Q: An arginine on a loop of the target, a bacterial HTH hxlR-type domain-containing protein, meets two helices of an 81-residue minibinder.

The target sequence is: MARTSFADFACSVARTMEVVGEWWTPLILRDIFLGLNRFDAIAADLGIPRKVLAERLAKLVEHGVLTRVAYRETGRTRHEYRLTEKGADFLTTLVALMDWGDRWQPLAEGPPTRAEHRDCGGRVTARLVCTECGAMPAPQEVIATAGPGVAAHKGTAVLGRLARRG

The starting binder is: GNVEVKLEGDIATFIFDTPQFSVEMKFPKDEVLEEDDYVRGEIDDAVDKEFAKNPDLSKEEKEKYYEESDEGIERLIELLR

Predicted complex (target, then binder):
């Protein structure tokens, strides 16, 4: 299926989806965060077709999310994938996805996985934090205003309205 | 050796002929260059299936065949550069 490129969109969410917006991609990154970083192990864990996995991993390497490292196993050359700093930053987004799924798409038995702080063992969650006052605002307390990039790039009509106001 | 590789147009061919088995596989050249983990996995799968049909192969013979296969894959990638 041909896919629209979001590379030139002002919307940061759209540009993120250019990198990680395919069905399997967040799950591939989840496996790598959990230490399952070899091609055949990921393919077996997710049940993802090998061709699709190869395509997604190549794209993640191209965008600097992963590096690809060769190793030898039983006379064969194989590859593993390691997170870059850019890739590691995606953990916050994965935790936010997990939290939303646990709340709104729950299993009857409760959450299957818990993100924990290594030091104290407490549950880790993704929260909105105001950079000025430290508050954790509710969603209805958050507004969007235009930033410097909105006028220079493609966007939705709503982004154009923000630029005119701001 | 037992592995022949060739490029005919945009199609890369991997041929592995041994006294015990024969494997022939074709891939678009872009898959070899851009998605070689997939190509390696498909070839490895085919070889492993042939090993299952030949239970008399020793561990040492299988390791030698794996190395020949890997060297053949590297030669195939090199042809495409």
């Amino acid at each position: 299926m041909a896919r629209t490129s979001f590379a030139d969109f002002a919307c940061s969410v759209a540009r993120t989806m250019e990198v990680v917006g395919e069905w399997w991609t967040p799950l591939i990154l989840r496996d790598i965060f959990l230490g399952l970083n070899r091609f055949d192990a990921i393919a077996a864990d997710l049940g993802i077709p090998r061709k699709v996995l190869a395509e997604r991993l190549a794209k993640l390497v191209e965008h600097g999310v992963l590096t690809r490292v060769a190793y030898r196993e039983t006379g064969r050359t194989r590859h593993e994938y390691r997170l870059t700093e850019k890739g590691a930053d995606f953990l916050t987004t994965l935790v936010a996805l997990m939290d939303w799924g646990d709340r709104w798409q729950p299993l009857a038995e409760g959450p299957p996985t818990r993100a924990e702080h290594r030091d104290c063992g407490g549950r880790v969650t993704a929260r909105l934090v105001c950079t000025e006052c430290g508050a954790m605002p509710a969603p209805q307390e958050v507004i969007a205003t235009a930033g410097p990039g909105v006028a220079a790039h493609k966007g939705t009509a709503v982004l154009g309205r923000l630029a005119r106001r701001g | 050796g037992n592995v022949e590789v060739k490029l005919e147009g945009d199609i890369a061919t991997f041929i592995f002929d041994t006294p015990q088995f024969s494997v022939e596989m074709k891939f678009p050249k872009d898959e070899v260059l851009e998605e070689d983990d997939y190509v390696r996995g498909e070839i490895d799968d085919a070889v492993d299936k042939e090993f299952a049909k030949n239970p008399d192969l020793s561990k040492e013979e299988k390791e030698k065949y794996y190395e020949e296969s890997d060297e053949g894959i590297e030669r195939l990638i090199e042809l495409l550069r």

What surrounds that arginine?

A: It is the target's R76, part of a basic surface that includes R50, K51, R68, R72 and R78. The binder faces them with acidic side chains, mostly from its second and third helices. All structures and binding effects discussed here are computed, and none is a laboratory measurement.

Q: What does D44→T do in the binder's second helix?

A: It is predicted to be harmful. D44 lies against the target's R76 and forms salt bridges with R76 and R78. Threonine has no charge to offer them, which may be why the mutant cannot be placed reliably on the target.

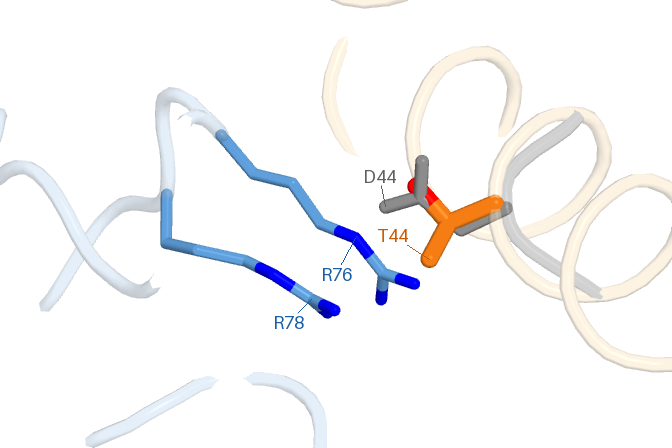
D44→T overlaid on the earlier pose, with the old side chain gray, the new one orange, and target R76 and R78 blue. In every panel, a dashed line is a polar contact in that particular model; the text counts only contacts that most of the models share.

Q: What about E31→I in the first helix, with D36→Q and Y38→R in the second?

A: This mutant is predicted to bind more weakly. E31 and D36 pair with the target's K51 and R68, respectively, while Y38 rests against its R50 and K51. No dependable binding mode emerges, plausibly because removing acids and adding an arginine suits a basic surface poorly.

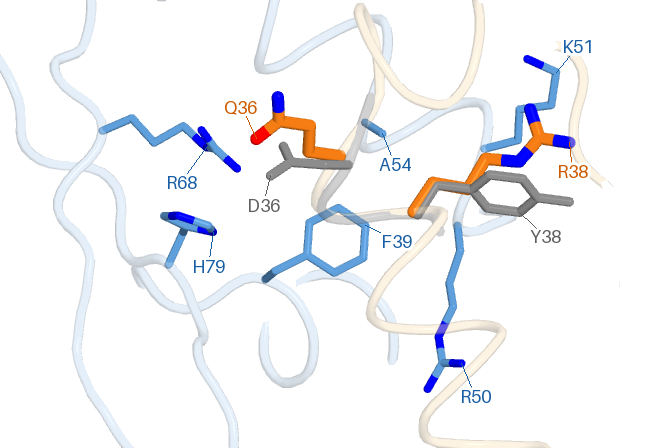
Y38→R and D36→Q overlaid on the earlier pose, near target R50, K51 and R68.

Q: And R40→W and D44→I, with Y66→D in the third helix?

A: The combination is computed to be unfavorable, so the starting design remains the current lead. There, R40 touches the target's T77 and H79, and Y66 touches its T74 and hydrogen-bonds to R76. The mutant's placement is uncertain, and losing the D44 salt bridges is only one possible cause.

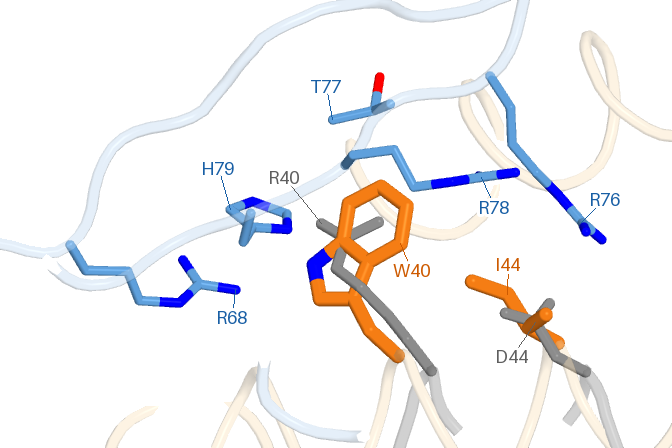
R40→W and D44→I beside target R76, T77, R78 and H79.

Q: What happens with E35→K, in the loop before the second helix?

A: It brings a predicted gain and becomes the current lead. E35 sits against the target's A54 and E55, putting negative charges close together. Lysine keeps that packing, and the benefit probably comes from relieving the repulsion.

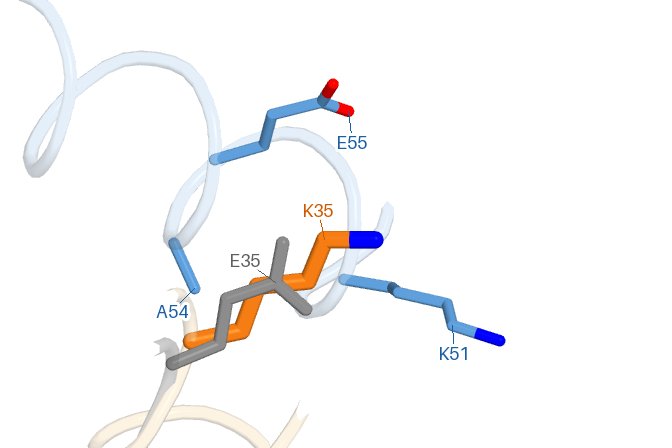
E35→K beside target K51, A54 and E55.

Q: With K35 in place, how do E31→Q, R40→Y and D44→F fare?

A: They are predicted to destabilize the complex greatly. Neutral residues replace the acids that pair with the target's K51, R76 and R78, and a ring replaces the arginine beside its T77 and H79. Lost charge pairing is a likely cause, though there is no trustworthy structure to inspect.

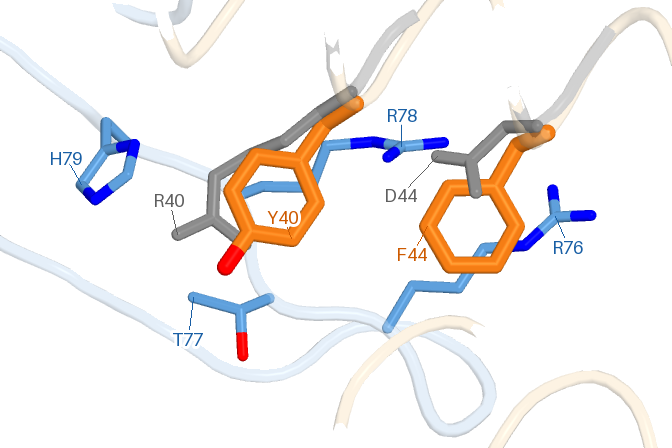
R40→Y and D44→F overlaid on the earlier pose, with target R76, T77, R78 and H79.

Q: What about K35→R, Y38→V and D44→R?

A: The predicted loss is large, with no clear docking arrangement. Valine offers less surface than tyrosine to the target's R50 and K51, and arginine at 44 would face its R76 and R78. Repulsion there seems plausible, but the substitutions' effects cannot be separated.

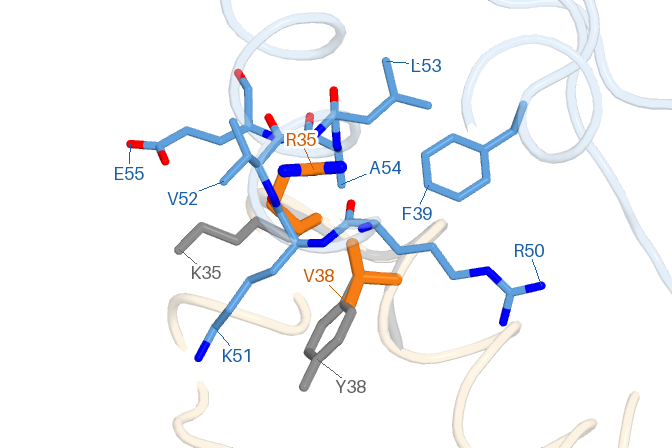
Y38→V and K35→R overlaid on the earlier pose, near target R50, K51, A54 and E55.

Q: What does Y66→N do alone?

A: It is predicted to stabilize the complex, and joins K35 in the current lead. Tyrosine leans on the target's T74 and R76. Asparagine hydrogen-bonds to the T74 backbone and to R76 while nestling against G75 and R76, and the binder's E63 now reaches T74. The smaller polar group may let this target loop fit more closely.

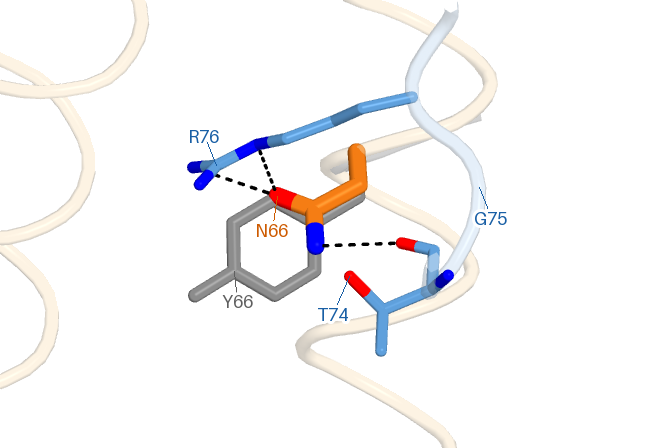
Y66→N beside target T74, G75 and R76.

Q: How about E31→D and K35→E, with D45→S in the second helix?

A: Weaker binding is predicted. D31 keeps the salt bridge to the target's K51, but E35 again puts negative charge near its E55. The binder's D45 and E42 both pair with target R50 in the current lead, and neither link survives. The repulsion, the lost pairing or both could be responsible.

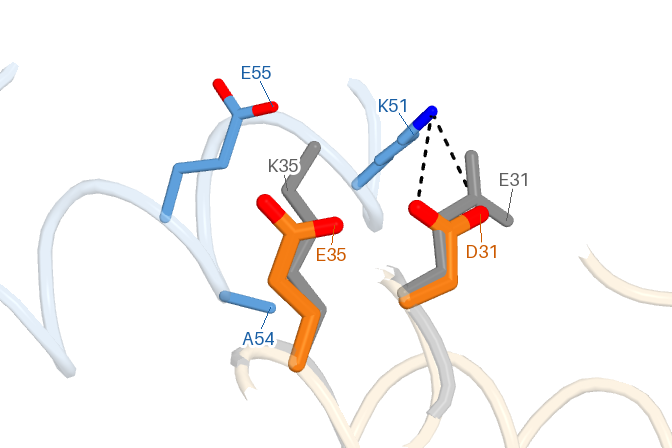
K35→E and E31→D with target K51, A54 and E55.

Q: And D37→F and Y38→L in the second helix, with E67→T in the third?

A: These are computed to be strongly unfavorable, leaving the binder's position unresolved. D37 fits against the target's F39 and H79, pairs with R68, and hydrogen-bonds to H79 and Y81. Phenylalanine cannot supply those polar links. Altered packing at 38, or where E67 meets target G75, may also contribute.

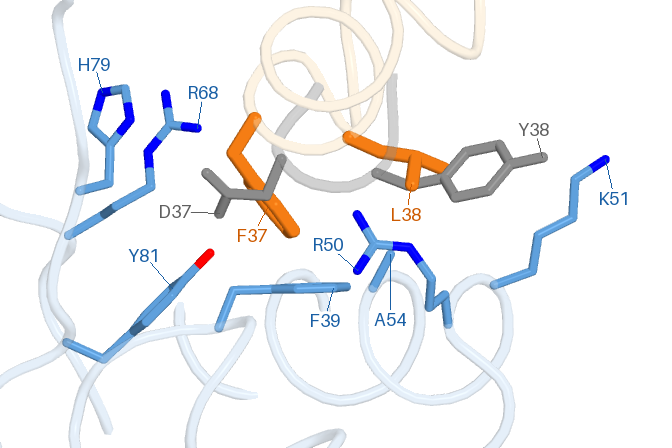
D37→F and Y38→L among target F39, R50, K51, R68, H79 and Y81.

Q: What if the only substitution is Y38→W?

A: It is predicted to be harmless, with no clear gain, so the current lead stands. Tryptophan covers the target's R50 and K51 much as tyrosine does, while the binder's K35 comes near the like charge of K51.

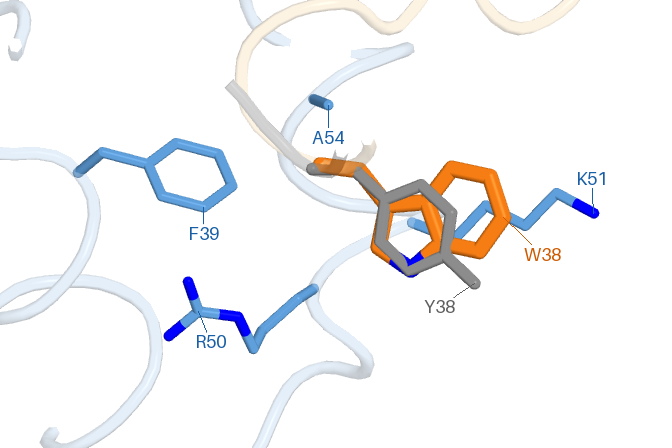
Y38→W beside target F39, R50, K51 and A54.

Q: And E67→N?

A: Predicted binding is essentially unchanged, and the substitution is not kept. Glutamate's contact with the target's G75 gives way to a hydrogen bond with its R72, apparently an even trade.

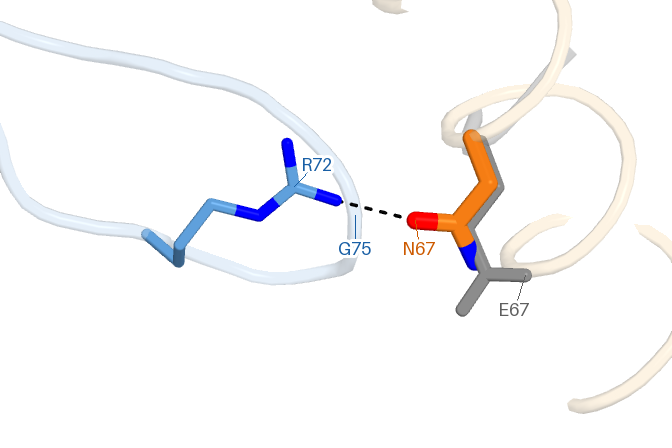
E67→N with target R72 and G75.

Q: How does Y38→L behave by itself?

A: It gives a predicted loss. Leucine still touches the target's R50 and K51, but the binder's E42 loses its salt bridge to R50. Binder K35 now pairs with target E55, and binder R40 no longer sits near target R68, yet these do not compensate. A flat ring may support the long basic side chains better than leucine does.

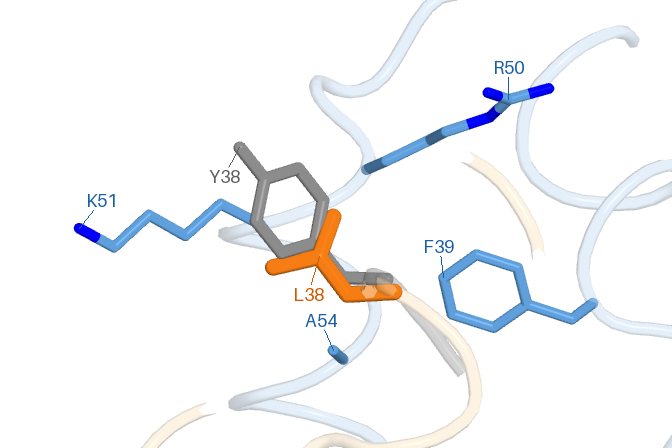
Y38→L beside target F39, R50, K51 and A54.

Q: What about an acid there, Y38→D?

A: That is predicted to be very harmful, and no convincing complex forms in the model. Although the target's R50 and K51 are positive, this position seems to need broad packing against them, which a short aspartate cannot provide.

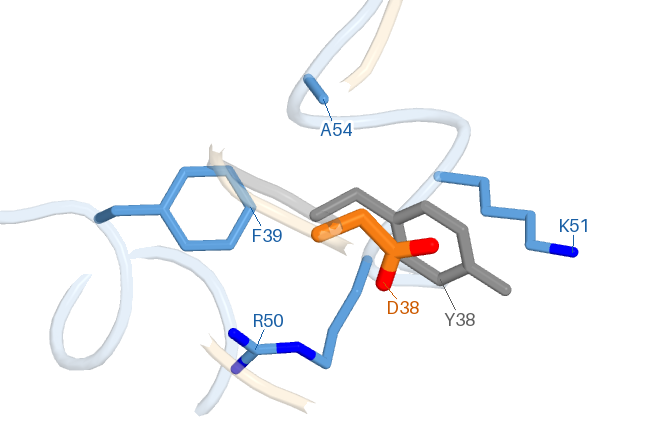
Y38→D beside target F39, R50, K51 and A54.

Q: What comes of combining E31→D, D36→E and Y38→W?

A: The mutant is predicted to bind more tightly, and all three enter the current lead. D31 still pairs with the target's K51, E36 with its R68, and W38 lies against R50 and K51. Elsewhere, binder K35 leaves target A54, and target R68 loses both its bridge to binder D37 and its closeness to binder R40. Since tryptophan alone is neutral, the changed acid lengths may matter, perhaps together with the larger ring.

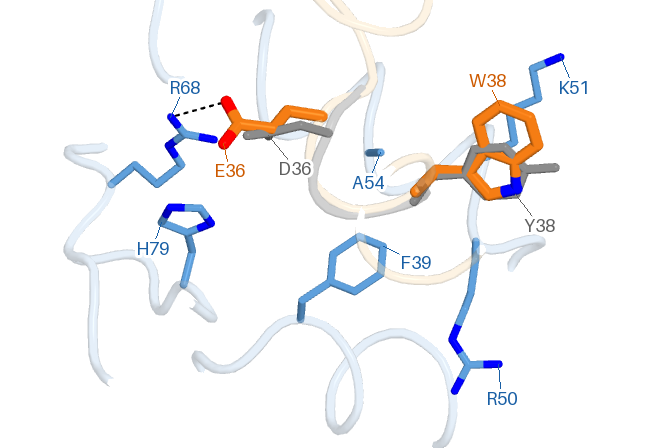
Y38→W and D36→E near target R50, K51 and R68.

Q: From there, what about D31→G, with E63→T and E67→Y in the third helix?

A: Much weaker binding is predicted. Position 31 loses its salt bridge to the target's K51, and 63 loses touch with its T74, although Y67 still meets G75. Binder D44 also loses a backbone hydrogen bond with target R76. Binder D37 regains its bridge to target R68, apparently too little to offset these losses.

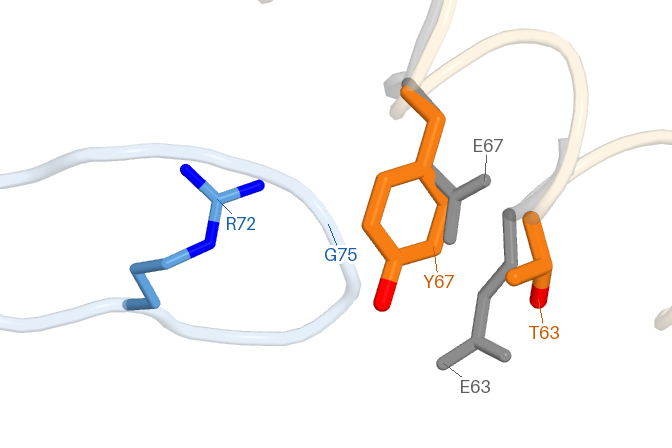
E67→Y and E63→T near target R72 and G75, with the old binder overlaid on the new pose.

Q: And D31→A, W38→L and N66→F?

A: Together they are predicted to destabilize the complex severely. They remove the acid facing the target's K51, the ring against R50 and K51, and the amide that hydrogen-bonds to T74 and R76. Any of these could matter, and the mutant has no reliable bound structure.

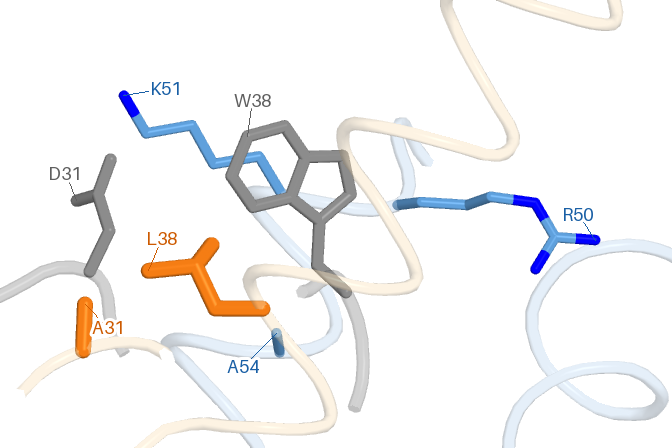
W38→L and D31→A with target R50, K51 and A54.

Q: How do E36→Q and D48→F in the second helix fare with D70→A in the third?

A: They are computed to be highly unfavorable. These acids pair with the target's R68, R76 and R72, respectively, and D70 also hydrogen-bonds to the backbone and side chain of its T77. The binder's placement becomes doubtful, probably because the replacements cannot maintain that network.

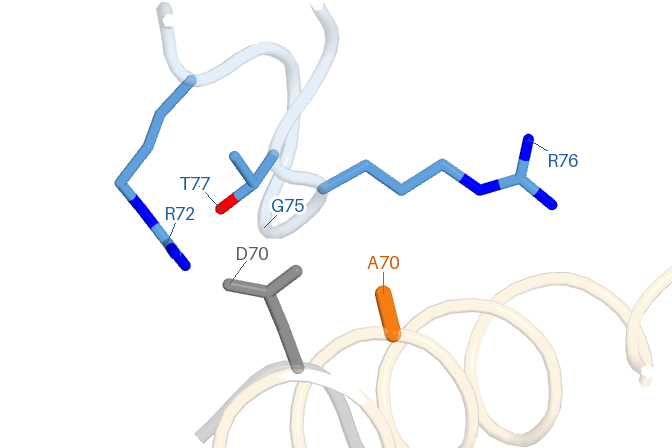
D70→A beside target R72, G75, R76 and T77.

Q: What about F27→Y in the third strand, V47→T in the second helix, and E63→F?

A: The set is predicted to be helpful and becomes the current lead. Where E63 touches the target's T74, F63 spreads across T74 and G75, while binder E67 leaves G75. Position 27 makes no lasting target contact before or after, and 47 only grazes target R76. The new ring's packing is a plausible explanation, but no mutant isolates it.

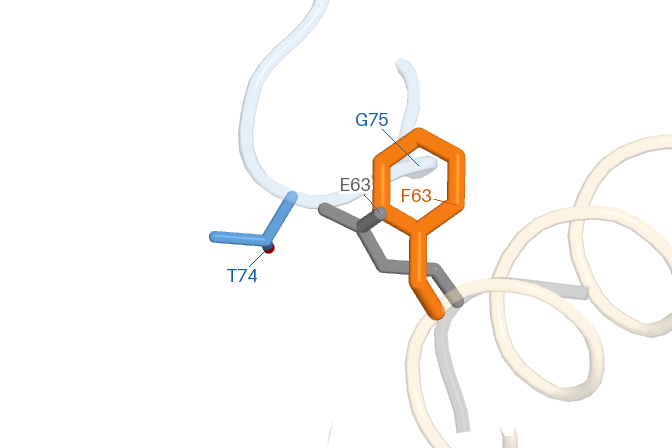
E63→F against target T74 and G75.

Q: Which design is best overall?

A: That latest mutant, with a confidently modelled interface and a large predicted gain over the start. It carries F27→Y, E31→D, E35→K, D36→E, Y38→W, V47→T, E63→F and Y66→N.

Its sequence is: GNVEVKLEGDIATFIFDTPQFSVEMKYPKDDVLEKEDWVRGEIDDATDKEFAKNPDLSKEEKFKYNEESDEGIERLIELLR

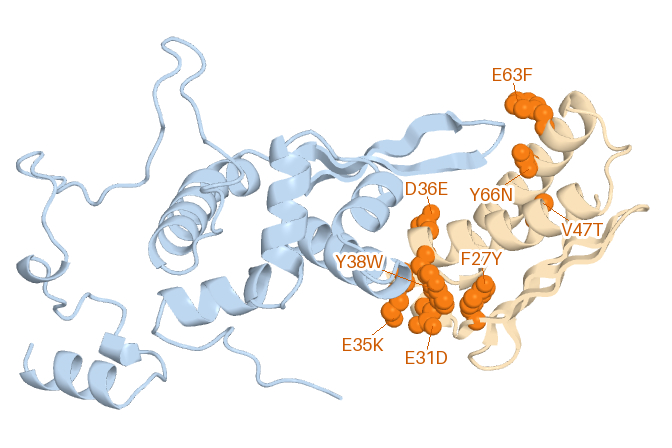
The final complex, with the target pale blue, the binder pale orange, and side chains that differ from the start as orange spheres.

Q: What does this target want from a binder?

A: The predictions favor acids matched to its basic residues. Naming the binder first, the pairs are D31 with K51, E36 with R68, E42 and D45 with R50, D44 with R76 and R78, D48 with R76, and D70 with R72. Binder D37 adds hydrogen bonds to target H79 and Y81. Among these acids, only D44 is tested by a lone substitution.

Elsewhere, the predictions favor lysine at binder position 35, beside the target's E55, and tyrosine or tryptophan at 38. Along the target's T74 to R76 loop, they favor a small hydrogen-bonding asparagine at 66, and possibly phenylalanine at 63. They argue against stripping out the paired acids, placing an acid at 35, or trading the ring at 38 for leucine or aspartate. Even on this positive surface, negative charge appears useful only where the immediate neighbors suit it.